# Side-chain changes in a minibinder against an Erwiniaceae methyltransferase

A phenylalanine on a β-strand of the target, a class I SAM-dependent methyltransferase from Erwiniaceae, offered its backbone for hydrogen bonding. A 64-residue minibinder paired its first strand there and laid its second helix against a neighbouring target helix.

Target sequence: MSNDNRINAIAVDINYKSTQEFFDGRGNANYINPLSATMYQDNQPQLVAERDRAEKVILAEHISSSLPKRVIELGCGIGRWSWFFAEISPKIEYLGVDFSASLITQAVEHARLRQVPNARFQLMSVTDIQDEHLSLTPPFDMIIISGLMLYLNDADCYAVLSHAARLCAKHGRIYLREPLATDERLTLKEFYSEELKQNYSAIYRTTTEMDAILQFAFPSDVFSCLEWKSPFGDELANRKETQQLYTLISHRGDK

Starting binder: GEPPKYELGMYLKKDIQKKMYEKFKDYNVDIELEGRNIIYLFPDDNPDAKQALKEIIEYYNSLQ

Here is the predicted structure of the unmutated complex.
Amino acid sequence: MSNDNRINAIAVDINYKSTQEFFDGRGNANYINPLSATMYQDNQPQLVAERDRAEKVILAEHISSSLPKRVIELGCGIGRWSWFFAEISPKIEYLGVDFSASLITQAVEHARLRQVPNARFQLMSVTDIQDEHLSLTPPFDMIIISGLMLYLNDADCYAVLSHAARLCAKHGRIYLREPLATDERLTLKEFYSEELKQNYSAIYRTTTEMDAILQFAFPSDVFSCLEWKSPFGDELANRKETQQLYTLISHRGDK
Amino acid sequence: GEPPKYELGMYLKKDIQKKMYEKFKDYNVDIELEGRNIIYLFPDDNPDAKQALKEIIEYYNSLQ
């Protein structure tokens, strides 16, 4: 059973039009837990809720001594991080960008229903970011990239993280969480997912591959990076070929 | 002061921006144009916001 849609080791590009159609479909469907739109596990709403909570606890601990004032999320989906920052302080200004029209619509509606005032969202591809097009003026004290890079081809990963470096304020921080391959690079290219009942594309990079991109975008004399850590306990992990890992990238300031 | 507002922004080609403005200028939403940006502003008490968001997205998709 050769599966050209499940590709190990070699670099293969995915199709962004197919990915956009997939996420537009996700934003138009109903779920037991709305977070499933971008976090999946459609039949495990409690697992999704626990994963969301665990991730937010981790970031809250990292920012507890110095709260950000201006936040951008790249690939915001339904805006779940906007809820987090609003609960911390109504003074935090947040901008979320996403290329999916249906997800960004859900983000605005959820912010309204949850009374998350002054939330800003833009329909925009992260590959097209230009500073003057943003409705919240850079730089940002906090940049959230959570579950985005797996949907980008390599060249765009370099570009997007370079944008994040440029958008990051002195002493700012970038939270990056991704599903990474545990052994070798794995590409799903319009691969049929039994869980999602539709074709799905994703690129799972190794930590070695991700570290190369981080070293390019975040020179060590300007930024520091944490070692990759799991935001979830073992009881929340349910995959063998990938694992969820995060890092925090900090701008050193006047170096 | 003004009540809080929720923003939906789009950066569009000028011909698409003009069509998006003309379609929704009479809806119960505030619209700002800044260069090629179109920004829809929804007060927190707007009873029509869900329907307007749906129609904005549907019309945008019809122009692609």

All structures and binding outcomes described here were computed, not measured. Each trial was compared with the parent sequence, the best design up to that point. Mutations always refer to the binder.

## Trial 1: M10P/N61H

Binder Met10, in the first strand, rested on target Leu123, while Asn61 in the second helix grazed target Ala101. The variant was expected to be a much weaker binder, and no reliable complex emerged. Proline lacks an amide hydrogen and may have distorted the pairing strand, although its effect was not separated from that of N61H.

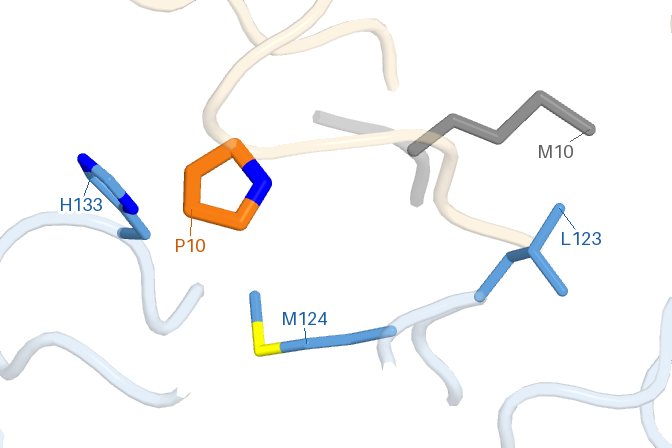
M10P laid onto the parent's pose, with the old side chain gray, the new one orange, and target Leu123, Met124 and His133 blue. In every panel, a dashed line is a polar contact in that particular model; the text goes by what most predictions agree on, which may be fewer bonds.

## Trial 2: L8I/N46D

Leu8 in the first strand touched target Ile104, and the backbone of loop residue Asn46 hydrogen-bonded to target Arg112. A weaker binder was predicted, with an uncertain placement. Isoleucine branches closer to the backbone than leucine and perhaps fitted less well, but Asp46 could also have contributed.

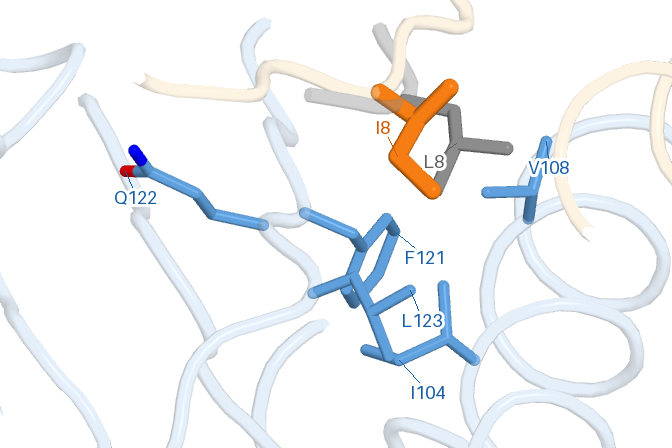
L8I among target Ile104, Val108, Phe121 and Leu123.

## Trial 3: E7K/L8S

Glu7 formed a salt bridge with target Arg120 and backbone hydrogen bonds with target Ala119 and Phe121; Leu8 met target Ile104. The pair was expected to give a far weaker binder. No dependable pose was found. Lysine may have been repelled by the arginine, and serine offered little hydrophobic surface.

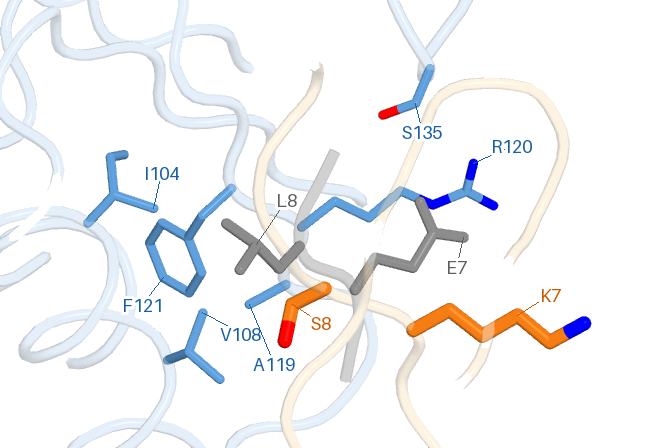
E7K/L8S near target Ile104, Val108, Arg120 and Phe121.

## Trial 4: K5E/Y6L

Lys5 paired through its backbone with target Asn118, and Tyr6 lay against target Ala111, Arg112, Val116 and Pro117. This variant was predicted to be a weaker binder and could not be placed with confidence. Leucine plausibly covered that patch less well than an aromatic ring, though the charge reversal at position 5 may have mattered too.

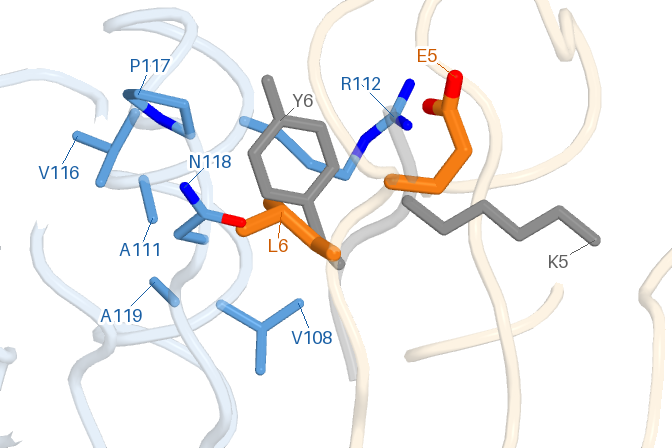
K5E/Y6L beside target Ala111, Arg112, Val116, Pro117 and Asn118.

## Trial 5: L8F/M10L/I57M

Strand residues Leu8 and Met10 and helix residue Ile57 contacted target Ile104, Leu123 and Ala101, respectively. The prediction was for a much weaker binder, without a trustworthy pose. All three replacements were hydrophobic, which suggested that their combined shape was at fault.

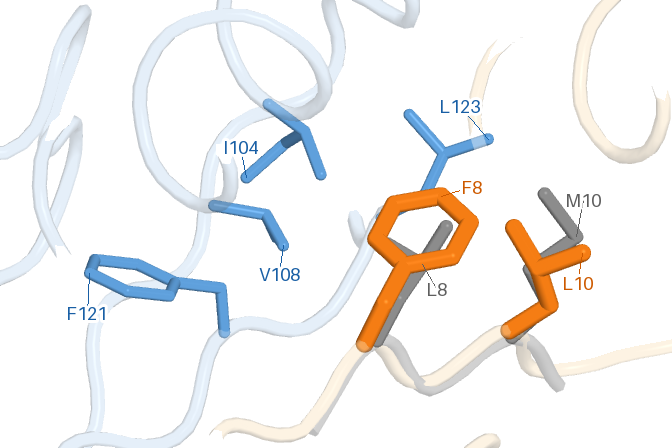
L8F and M10L with target Ile104, Val108, Phe121 and Leu123.

## Trial 6: G9T/P43E

Gly9 made backbone hydrogen bonds with target Phe121 and Leu123, while Pro43 in the third strand only brushed target Arg112. The variant was expected to be a much stronger binder and became the parent sequence.

Thr9 kept the pairing and added contacts with target Gln122 and Ser135. Glu43 remained marginal, and binder Asn46 lost its bond to the arginine. Threonine favors β-strands, so it probably steadied the backbone while adding packing, although neither mutation was tested alone.

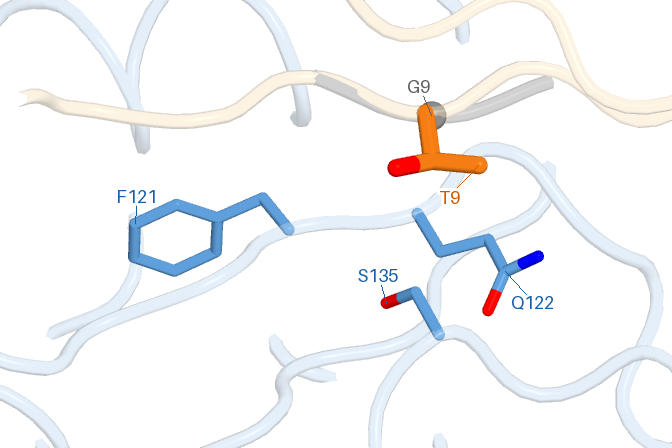
G9T next to target Phe121, Gln122 and Ser135.

## Trial 7: E7D/N46R/L53E

Glu7 engaged target Arg120 and Phe121, Asn46 skimmed target Arg112, and helix residue Leu53 lay across target Thr105, Val108 and Glu109. Together, the mutations were expected to make a weaker binder.

Asp7 lost the salt bridge and backbone bond, Arg46 found no lasting partner, and Glu53 retained only target Thr105. Binder Tyr6, Leu8 and Thr9 also lost contacts. Aspartate is a poor strand former and may have loosened the pairing, while glutamate probably suited the leucine's partly nonpolar site poorly.

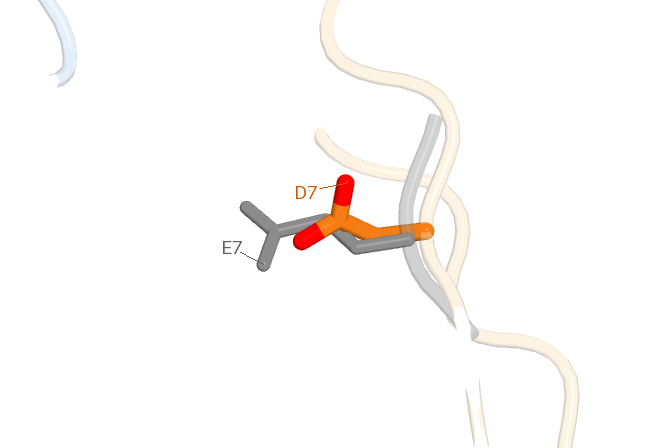
E7D, with the parent laid onto the new pose and no target residue near enough to draw.

## Trial 8: L8W/I57A

Leu8 touched target Ile104 and Val108, and Ile57 touched Ala101 of the same target helix. A much stronger binder was predicted, and both mutations were carried forward.

Trp8 spanned target Ala101, Ile104, Thr105 and Val108. Ala57 still reached target Ala101, and Asn46 regained its bond to target Arg112. The smaller alanine may have made room for the indole or let the helices settle together; the trial did not show which mutation mattered more.

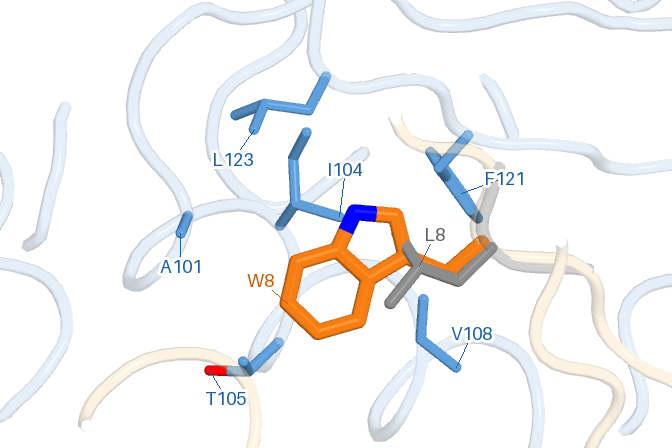
L8W against target Ala101, Ile104, Thr105 and Val108.

## Trial 9: E7W/Y60N

Glu7 held its salt bridge to target Arg120 and its backbone bond to target Phe121, while helix residue Tyr60 covered target Ala101 and Leu123. The result was expected to be a far weaker binder, and its position on the target was unresolved. Small, polar asparagine probably could not replace the tyrosine's packing, and tryptophan may have been too bulky at position 7.

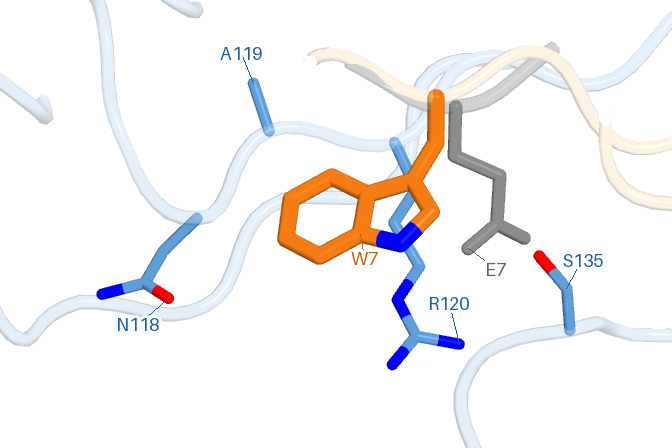
E7W near target Asn118, Ala119, Arg120 and Ser135.

## Trial 10: P4M/K5I

In this parent sequence, neither loop residue Pro4 nor strand residue Lys5 touched the target consistently. Predicted binding was essentially unchanged, so the parent sequence was kept. Met4 reached target Gln115 and Tyr6 bonded to the backbone of target Val116, but Asn46 released target Arg112. These peripheral changes may have offset one another.

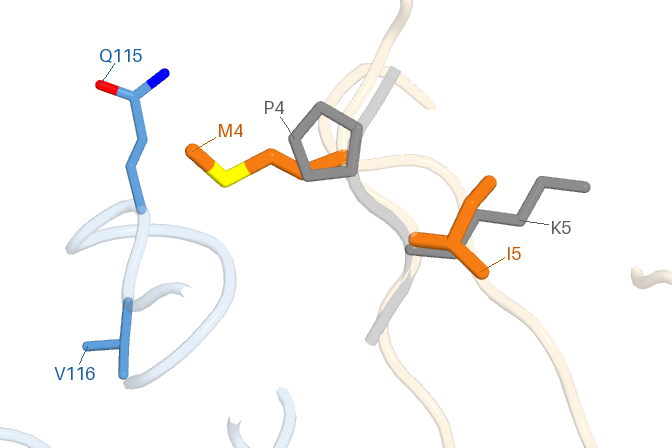
P4M/K5I beside target Gln115 and Val116.

## Trial 11: Y11I/N37Y

Tyr11 paired with the backbone of target Leu123 and nestled against target Met124, Gln130 and His133. Asn37, in the third strand, hydrogen-bonded to target Gln122 and the His133 backbone. Replacing both was expected to yield a much weaker binder.

Ile11 touched only target His133, and Tyr37 bonded instead to the backbone of target Glu132. Removing one ring and introducing another nearby may have spoiled the local fit, beyond simply costing contacts.

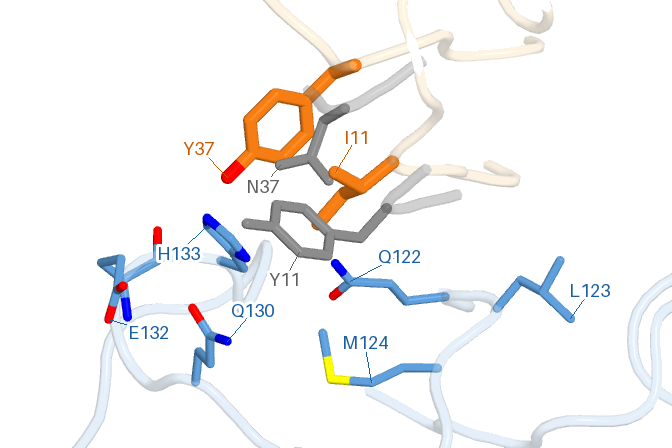
Y11I/N37Y among target Gln122, Met124, Gln130, Glu132 and His133.

## Trial 12: Y6H/E7P

Tyr6 contacted target Ala111, Arg112, Gln115 and Val116, and Glu7 was salt-bridged to target Arg120. The computed outcome was a weaker binder. His6 no longer reached target Gln115 or Val116. Pro7 lost the salt bridge, yet still touched the arginine and paired with target Phe121. A smaller ring and a constrained strand were both plausible causes.

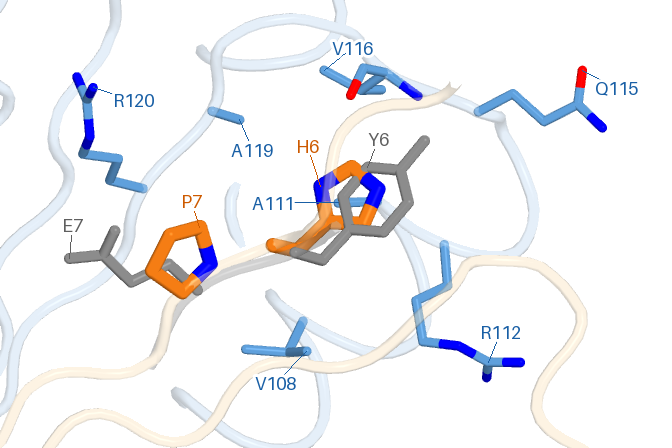
Y6H/E7P with target Ala111, Arg112, Gln115, Val116 and Arg120.

## Trial 13: Y11N/F42V/Y60M

Tyr11 lay against target Met124, Gln130 and His133, and Tyr60 against target Ala101 and Leu123. Phe42, in the third strand, lightly touched target Val108 and Arg112. This variant was expected to be a much weaker binder and gave no convincing complex. Losing three aromatic rings could have harmed both the interface and the binder's own fold.

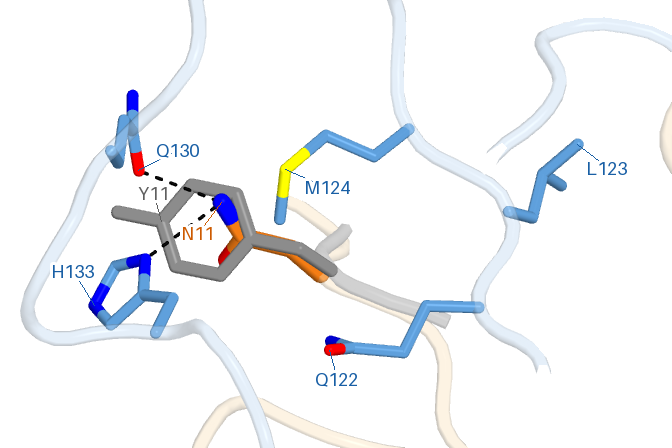
Y11N near target Leu123, Met124, Gln130 and His133.

## Trial 14: M10F/K50E

Met10 sat on target Leu123, and helix residue Lys50 leaned on target Glu109. A far weaker binder was predicted. Phe10 kept the leucine contact and Tyr6 gained a bond to the backbone of target Val116, but Glu50 now placed a negative charge beside target Glu109. Repulsion was a likely cause, though a cost from the phenylalanine could not be excluded.

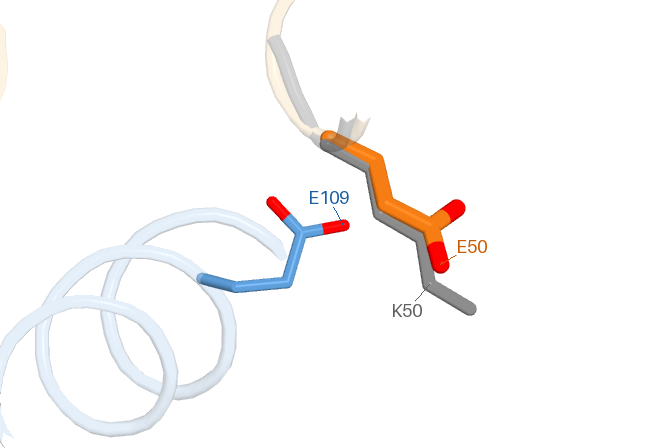
K50E beside target Glu109.

## Trial 15: P4M/W8L/A52I

Trp8 covered target Ala101, Ile104, Thr105 and Val108, whereas Pro4 and helix residue Ala52 had no persistent target contacts. The variant was expected to be a stronger binder and replaced the parent sequence.

Leu8 retained target Ile104 and Val108, Met4 met target Pro117, and Ile52 made no regular contact. Ala57 gained target Thr105 and Tyr6 bonded to the backbone of target Val116, while Asn46 lost its bond to target Arg112. Tryptophan was thus dispensable here. The helices may have packed more closely, but the contacts did not clearly explain the gain.

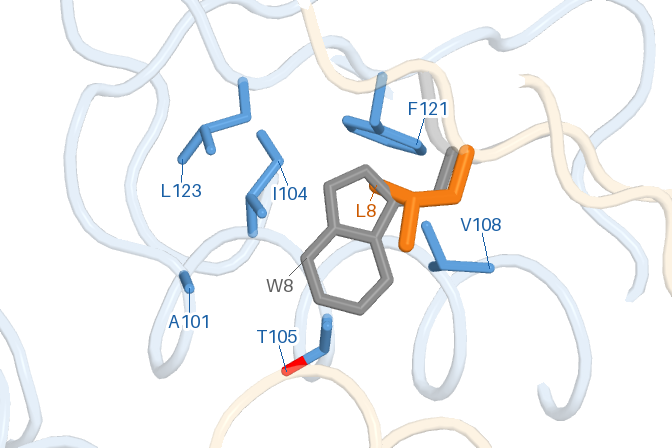
W8L facing target Ala101, Ile104, Thr105 and Val108.

## Trial 16: E7I/N37G

Glu7 paired with target Phe121 and rested on target Arg120, now without a salt bridge. Asn37 bonded to target Gln122 and His133. The variant was expected to bind about equally well, and the parent sequence was retained.

Ile7 preserved the packing and pairing, suggesting that a negative charge was not essential there. Gly37 lost the asparagine's bonds, and Tyr11 lost target Leu123, Met124 and Gln130. Why these losses cost so little was unclear.

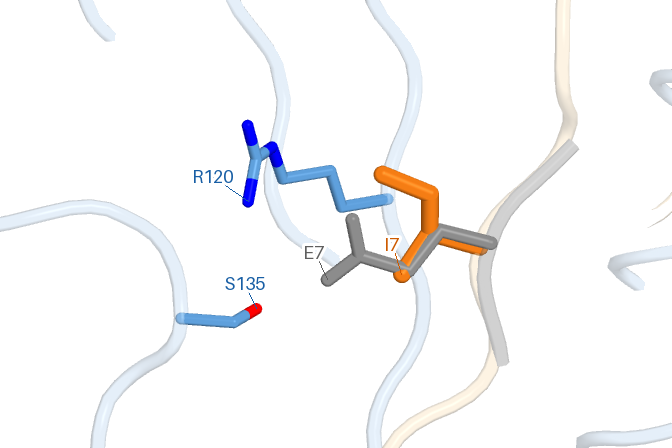
E7I next to target Arg120 and Ser135.

## The design with P4M/G9T/P43E/A52I/I57A

The variant from trial 15 ranked highest. It had a confidently modelled interface and was expected to be a much stronger binder than the starting design.

Final sequence: GEPMKYELTMYLKKDIQKKMYEKFKDYNVDIELEGRNIIYLFEDDNPDAKQILKEIAEYYNSLQ

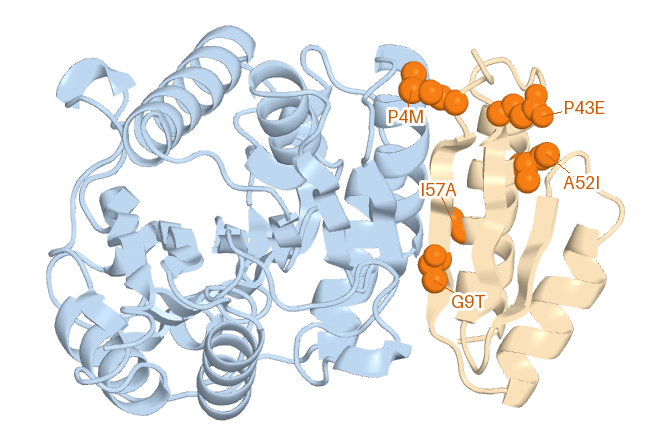
The whole final complex, with the target pale blue, the binder pale orange and side chains that differ from the start as orange spheres.

## What this target wants from a binder

The predictions favored a binder strand paired through positions 7, 9 and 11 with target Phe121 and Leu123. Along it, they favored tyrosines at 6 and 11, threonine at 9, and methionine at 10 against the target leucine. Position 7 accepted glutamate or isoleucine beside target Arg120. Position 8 accepted leucine or tryptophan against target Ile104 and Val108 when position 57 was alanine.

On the binder's second helix, the preferred arrangement placed Lys50 by target Glu109, hydrophobic Leu53 over target Thr105 and Val108, small Ala57 against target Ala101, and aromatic Tyr60 across target Ala101 and Leu123. Binder positions 4, 5 and 37 appeared more tolerant.

The predictions disfavored variants with proline or aspartate in the pairing strand, acidic residues at 50 or 53, or smaller replacements for the interface tyrosines. Because every trial combined mutations, these preferences remained inferences about individual positions.